# Designing an antibody Fv against CDAN1-interacting nuclease 1

The target, CDAN1-interacting nuclease 1 from a Euryarchaeota archaeon: MLCDYFEGEGVRFRRQEELLAEQQKEHGRPISTPDLLMIDLVEINGVPISWIDAKHFYGANLSFPRKKTKKQVGRYVDEWGTGAVVYRHGFCAGLKVGGALLLDSSPLDLSKLIQD

The starting Fv, numbered sequentially along each chain: VH: DVQLQESGPSLVKPSQTLSLTCSVTGDSITSGSWSWIRKFPGNRLEYMGYVNISGNTYYNPSLKSRISITRDTSKNQYYLDLNSVTTEDTATYYCANLRRGYWGQGTLVTVSA VL: DIVLTQSPATLSVTPGNSVSLSCRASQSVSSSLHWYQQKSHESPRLLIKYTSFRASGIPSRFRGRGRGTRFRLSINSVETEDFGMYFCQQSFDQIDTFGGGTKLEIK

The predicted pose of the binder on its target:
């Protein structure tokens, strides 16, 4: 669904399965594998986004889920910069994850910068 | 500028071991994965195998246990050994870093009695 | 083993016209499909990586598209320097494979 959406918008990206396969070949293990890695320069709601990771659980502002997400996002930000976390079931008011735009399933304000 | 250069014999007799060296300049051999590819007469390309960033090696099953790829990080070189060659191993051999798009110029190796 | 089948084997074109080259994989390679050009007595030259991303210095007349098992390379307004062999290559599997090639020649 997320890949279908960006594909339909004409955005070029690499998928997690591809990143996993490549990192397994290069390093013998996965290192940093968001669900999507943008090839095109893309802004979502006015924020430049290099990667997207989808969560199929509610974005609760609880210590353990927040710490796990923060650590994962930290690796992605270090590798590729600012990204987005999509909570398909929404997230609580006040949840923050540094370096990531938090999204739910609402329509996106998308813009695309062509790299060609 | 990254450059790759193959070196080794241009003629090898059947049943011998074909040994080639790839010298890499402009980049560290430990910063990527490095491959051997060959082009047969008739323009067919065959991926032979590679050594990854960690020094682990992976080979095309079609070459069975005849192939060995090694590297020497102090010389910034990696090597191909292909055992028990036949005339069917006659090809142009390339060293390459495919992710970066780097190729050597290629070296023709003829296997002939 | 992932087999890449390229078609047509030979494509004759008058300079200025556009062409489309096909590469089909025997199983999904996701987006890990790359295109190379090779002219006589030269090493392969990377044109397109990851289906649609042009390598550095490659003219915009080269465009790639596809996903999974079906891929195409388009060359808009073919120039005389474009004639030669074109290969697809997959990097999704542990061991890469190449297609059999398409020869692009002057009509």

Every structure and change in binding described here is computed, not measured.

## Around the target's Lys25, Glu26 and His27

What happens with alanine in place of heavy-chain Ser33, glutamine in place of heavy-chain Asn56, lysine in place of heavy-chain Arg99 and serine in place of light-chain Phe53?

Prediction: Affinity is higher, and this variant becomes the reference. Lys99, in CDR-H3, keeps arginine's salt bridges to the target's Glu22 and Glu26. Heavy-chain Ser54 gains a hydrogen bond to the target's His27 backbone, and Gln56 brushes that loop-adjacent residue. Meanwhile, Ala33 gives up a hydrogen bond to Glu26, and Ser53 loses most of phenylalanine's contact with the target's Ile39. No single substitution can take the credit.

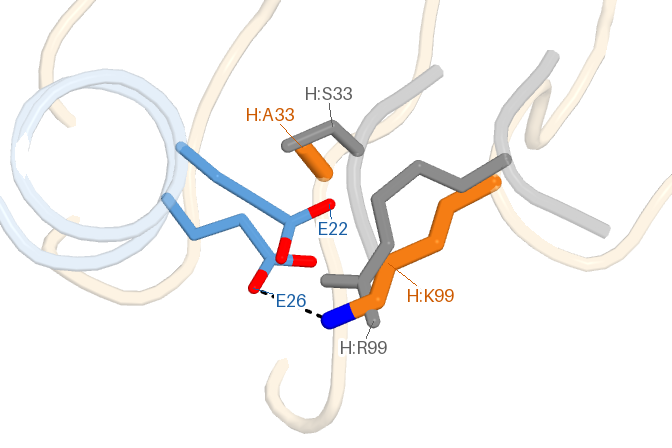
Lysine in place of heavy-chain Arg99 and alanine in place of heavy-chain Ser33, with old side chains gray, new ones orange and the target's Glu22 and Glu26 blue. The close-ups each come from a single predicted structure, whose polar contacts are dashed; only those that persist from model to model count as bonds in the text.

How does asparagine fare in place of light-chain Ser91?

Prediction: Affinity is about the same, so the reference stays. Both residues hydrogen-bond from CDR-L3 to the target's Lys25 through their backbone, which may explain why the swap matters so little.

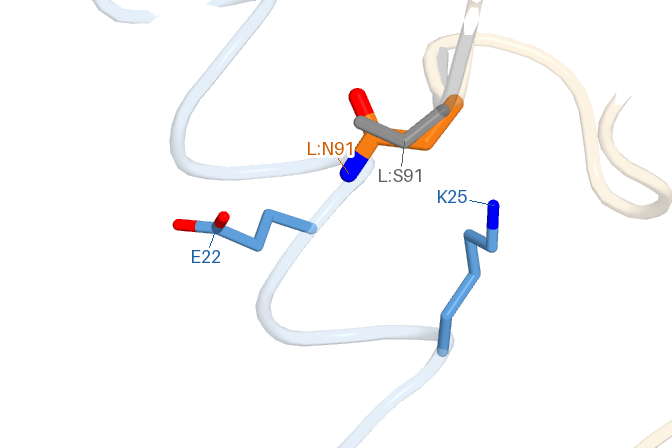
Asparagine in place of light-chain Ser91, with the target's Glu22 and Lys25.

What about tyrosine in place of heavy-chain Ser54, with threonine in place of light-chain Ser91?

Prediction: Affinity is lower. Thr91 keeps the bond to the target's Lys25, but Tyr54, in CDR-H2, rests against the target's His27 instead of hydrogen-bonding to its backbone. Heavy-chain Asn52 also loses its bond to the Lys25 backbone. The bulky ring may disturb the loop's fit, though it is not tested alone.

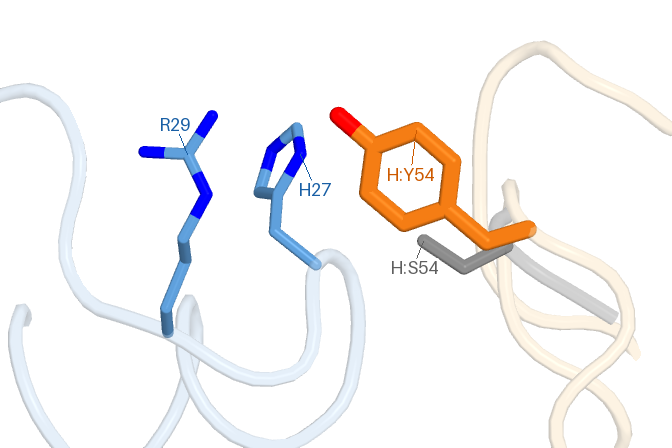
Tyrosine in place of heavy-chain Ser54, with the target's His27 and Arg29.

## CDR-L2 and the target's Arg12 and Ile39

What does phenylalanine do in place of light-chain Ser52?

Prediction: Affinity rises, making this the new reference. Serine offered a backbone hydrogen bond to the target's Arg12, whereas phenylalanine lies against both Arg12 and Ile39. A flat, nonpolar ring plausibly suits the surface formed by arginine's long side chain and the neighboring isoleucine. Light-chain Arg67, in the framework, also settles against the target's Glu7.

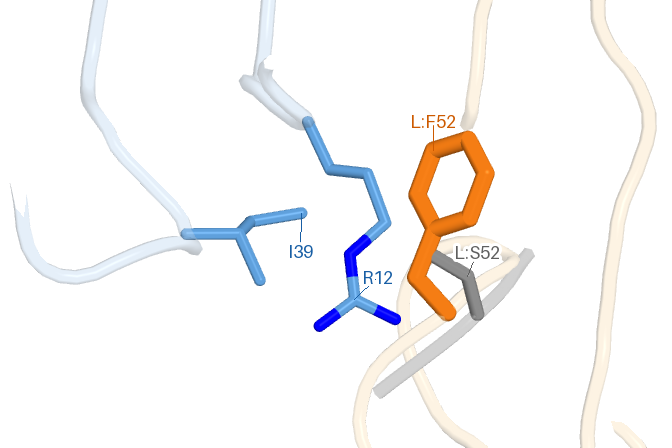
Phenylalanine in place of light-chain Ser52, with the target's Arg12 and Ile39.

What follows from lysine in place of both heavy-chain Ser54 and light-chain Phe52, asparagine in place of light-chain Ser53 and threonine in place of light-chain Ser91?

Prediction: Affinity is much lower. Lys52 leaves the target's Ile39 and only grazes its Arg12. Lys54 keeps the bond to the target's His27 but brings positive charge near its Arg29. Asn53 gains a hydrogen bond to Arg12, and Thr91 holds on to the target's Lys25. Lost packing and charge repulsion are both plausible causes.

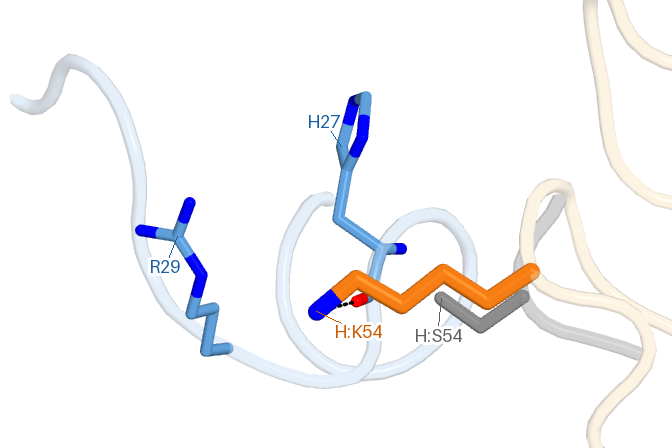
Lysine in place of heavy-chain Ser54, with the target's His27 and Arg29.

How does the Fv respond to methionine in place of heavy-chain Lys99 and serine in place of light-chain Phe52?

Prediction: Affinity falls. Methionine still lies against the target's Glu22 but, being uncharged, cannot form lysine's salt bridges to Glu22 and Glu26. Ser52 regains its backbone bond to the target's Arg12 and loses Ile39. Either substitution could contribute.

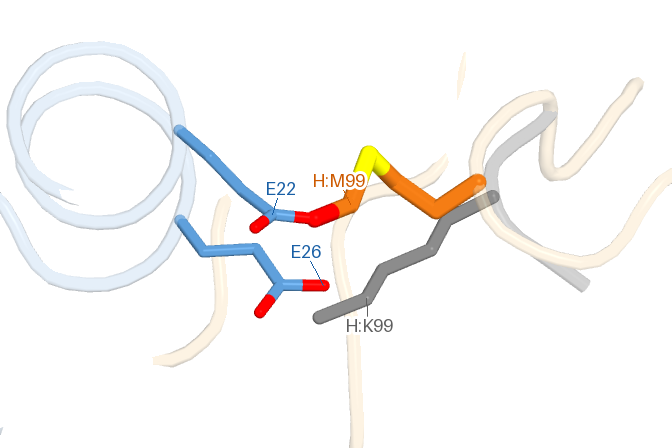
Methionine in place of heavy-chain Lys99, with the target's Glu22 and Glu26.

## The light-chain loops

What comes of lysine in place of heavy-chain Ala33, plus, in the light chain, arginine in place of Ser30, lysine in place of Phe92 and tryptophan in place of Asp96?

Prediction: Affinity is far lower, and the variant cannot be placed reliably on the target. In the reference, Ala33 sits near the target's Glu26, Ser30 hydrogen-bonds to its Glu17, Phe92 covers its Glu17, Glu18 and Ala21, and Asp96 pairs with its Lys25. Adding positive charge opposite this acidic helix evidently is not enough, but without a trustworthy structure the cause stays open.

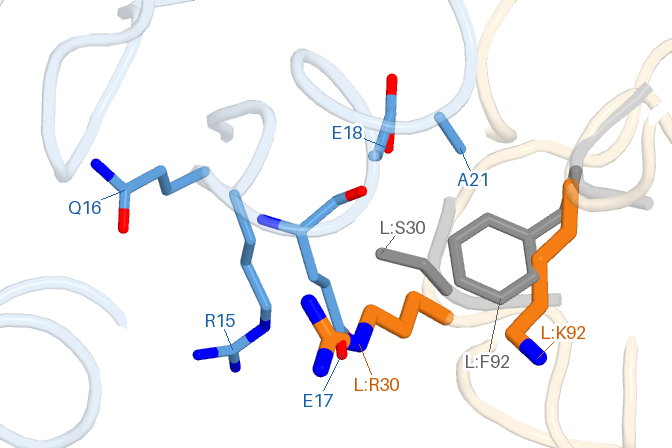
Arginine in place of light-chain Ser30 and lysine in place of light-chain Phe92, overlaid on the reference pose beside the target's Glu17, Glu18 and Ala21.

What is the effect of methionine in place of light-chain Ser53?

Prediction: Affinity is essentially unchanged, and serine stays. Methionine settles against the target's Ile39, which serine hardly reaches. With light-chain Phe52 already there, the extra nonpolar contact may be redundant.

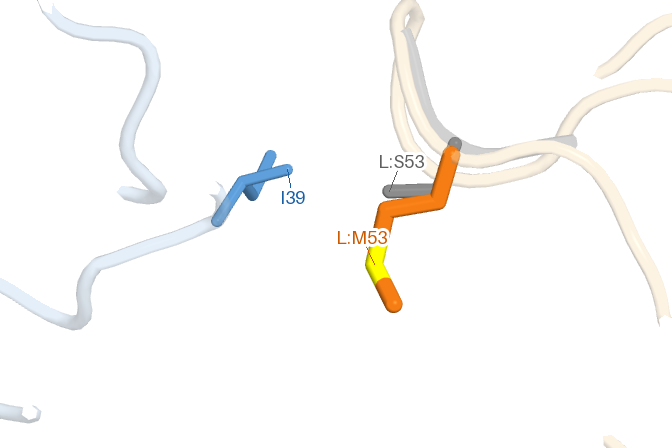
Methionine in place of light-chain Ser53, with the target's Ile39.

What about glutamate in place of heavy-chain Tyr50, plus, in the light chain, isoleucine in place of Ser32, alanine in place of Tyr50 and leucine in place of Phe92?

Prediction: Affinity drops steeply. Glu50 adds a salt bridge to the target's Lys25, and Ile32 makes fuller contact with its Glu18. However, Ala50 loses tyrosine's packing against the target's Arg14 and Glu22, along with the hydrogen bond to Glu22. Leu92 only skims the target's Ala21, and heavy-chain Lys99 loses its bridge to Glu22. The lost aromatic surfaces may outweigh the gains.

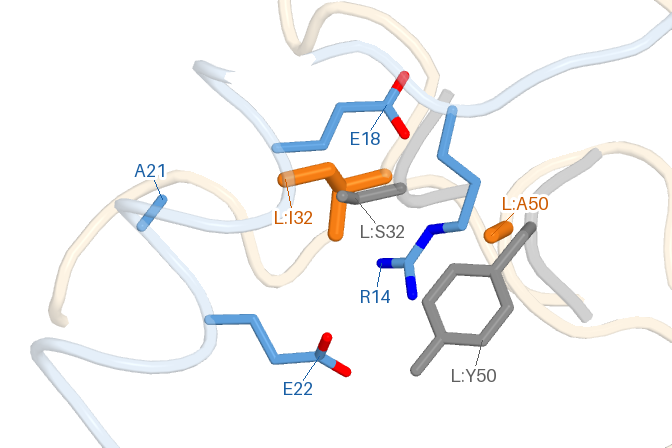
Alanine in place of light-chain Tyr50 and isoleucine in place of light-chain Ser32, with the target's Arg14, Glu18, Ala21 and Glu22.

## The heavy-chain loops and CDR-L2

How do serine in place of heavy-chain Ile53 and aspartate in place of heavy-chain Gly101 fare?

Prediction: Affinity is higher, and the pair carries forward as the reference. Ser53 keeps the backbone-to-backbone bond with the target's Glu26 and trades isoleucine's packing for a side-chain hydrogen bond to that backbone. Heavy-chain Ala33 now packs against and bonds to Glu26, while Lys99 loses its salt bridge there. A small polar residue may let the loops fit more closely. Asp101, like glycine, makes no lasting target contact, though it could act indirectly.

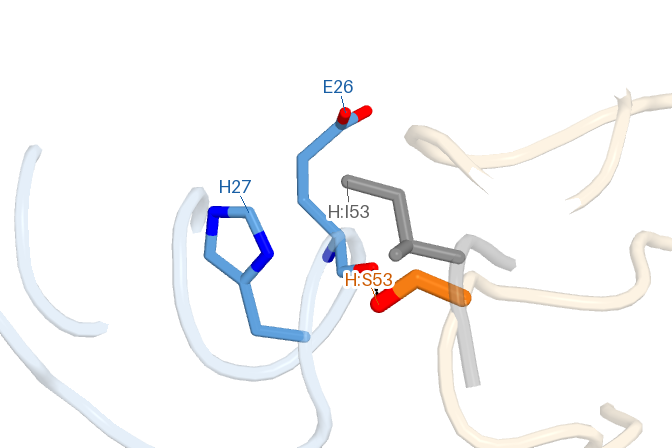
Serine in place of heavy-chain Ile53, with the target's Glu26 and His27.

What does leucine do in place of light-chain Phe52?

Prediction: Affinity is lower. Leucine touches the target's Arg12 and bonds to it through the backbone, but misses Ile39. Nonpolar character alone seems insufficient without the ring's reach.

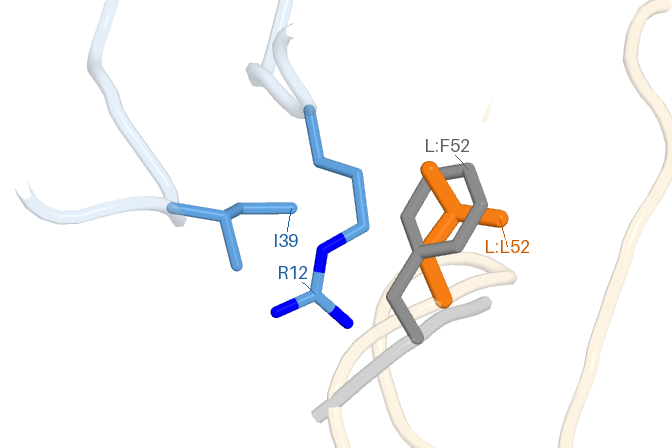
Leucine in place of light-chain Phe52, with the target's Arg12 and Ile39.

And serine in place of light-chain Phe52, by itself?

Prediction: Affinity declines. A backbone bond to the target's Arg12 replaces the packing against Arg12 and Ile39. This mirrors the earlier gain from phenylalanine and suggests that the ring still matters in the updated reference.

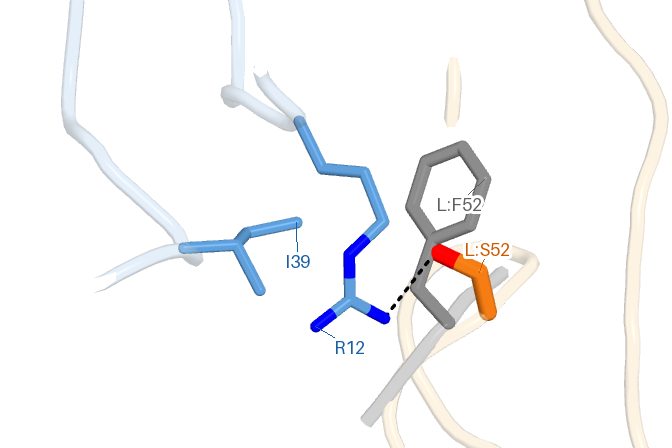
Serine in place of light-chain Phe52, with the target's Arg12 and Ile39.

What happens with asparagine in place of heavy-chain Gly32, isoleucine in place of heavy-chain Ser53, asparagine in place of light-chain Phe52 and tyrosine in place of light-chain Ser53?

Prediction: Affinity comes out lower. Asn32 loses glycine's faint contact with the target's Glu26. Ile53 trades serine's side-chain bond for packing, and heavy-chain Ala33 loses its hold on Glu26. Asn52 keeps the target's Arg12 but not Ile39, while Tyr53 lies against both. Moving the ring along by one position does not preserve predicted affinity in this combination.

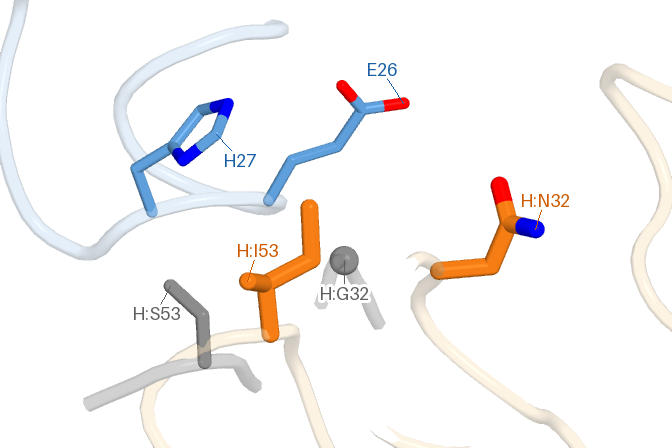
Isoleucine in place of heavy-chain Ser53 and asparagine in place of heavy-chain Gly32, with the target's Glu26 and His27.

## CDR-L3 and the target's helix

What about aspartate in place of heavy-chain Tyr50, with tryptophan in place of light-chain Ser91?

Prediction: Affinity is lower. Asp50 swaps tyrosine's packing against the target's Lys25 for a salt bridge. Trp91 bonds to the target's Glu22 instead of Lys25, and light-chain Asp93 also loses its backbone bond to Lys25. The new charge pair may not repay that disruption.

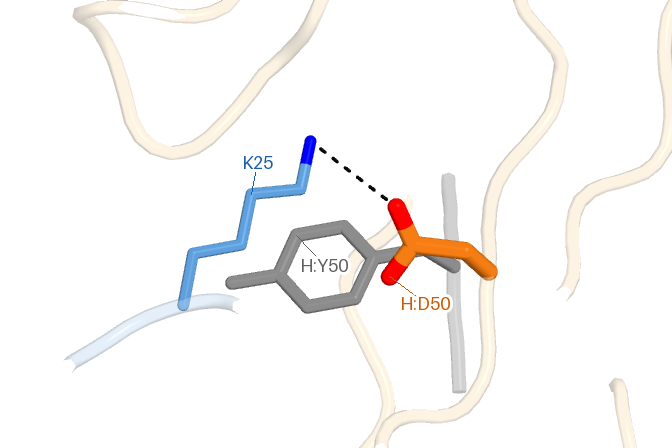
Aspartate in place of heavy-chain Tyr50, with the target's Lys25.

How does the light chain take glycine in place of Ser32, methionine in place of Phe52 and leucine in place of both Ser91 and Phe92?

Prediction: Affinity is far lower. Gly32 scarcely reaches the target's Glu18, where serine packed, and light-chain Ser30 and Ser31 lose hydrogen bonds to it. Met52 keeps the target's Arg12 but loses Ile39. Leu91 drops the bond to the target's Lys25, and Leu92 packs only against its Glu17. The losses are too widespread to blame on one substitution.

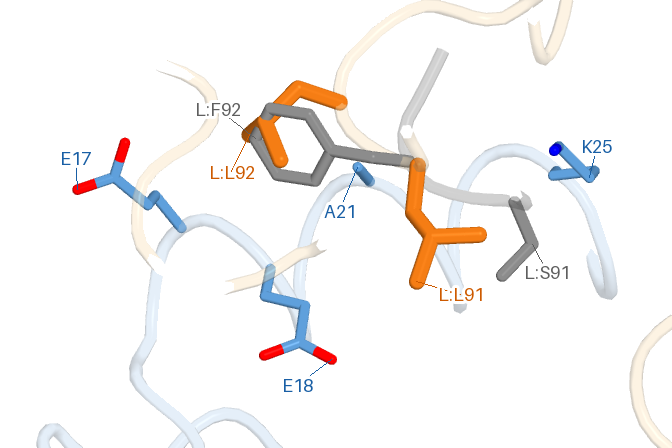
Leucine in place of light-chain Phe92 and Ser91, with the target's Glu17, Glu18, Ala21 and Lys25.

## What this target wants

The best design carries heavy-chain Ala33, Ser53, Gln56, Lys99 and Asp101 with light-chain Phe52 and Ser53. Its interface is modelled confidently, and its predicted affinity is much higher than the starting Fv's.

Its sequence: VH: DVQLQESGPSLVKPSQTLSLTCSVTGDSITSGAWSWIRKFPGNRLEYMGYVNSSGQTYYNPSLKSRISITRDTSKNQYYLDLNSVTTEDTATYYCANLKRDYWGQGTLVTVSA VL: DIVLTQSPATLSVTPGNSVSLSCRASQSVSSSLHWYQQKSHESPRLLIKYTFSRASGIPSRFRGRGRGTRFRLSINSVETEDFGMYFCQQSFDQIDTFGGGTKLEIK

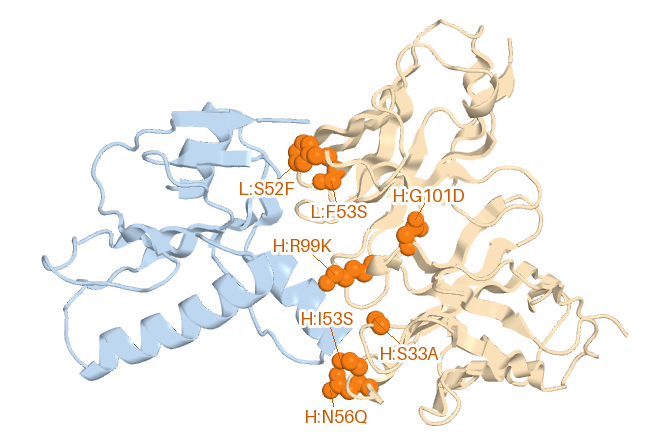
The final complex, with the target pale blue, the binder pale orange and side chains that differ from the start as orange spheres.

The predictions most clearly favor phenylalanine at light-chain position 52, spanning the target's Arg12 and Ile39. Neither serine nor leucine matches it. Less directly, since the evidence comes from combined substitutions, they favor light-chain Tyr50 against the target's Arg14 and Glu22, and light-chain Phe92 across its Glu17, Glu18 and Ala21.

Around the target's Lys25, the favored arrangement is heavy-chain Tyr50 for packing, light-chain Asp96 for charge, and a small polar residue at light-chain 91 that preserves the backbone bonds. The target's Glu26 and His27 appear to suit small residues at heavy-chain 33, 53 and 54, while its Glu22 pairs with a positive side chain at heavy-chain 99.

The predictions discourage trading aromatic packing for new salt bridges, placing lysine near the target's Arg12 or Arg29, and adding bulk at light-chain 91 or heavy-chain 54, although these warnings also rest on combined substitutions.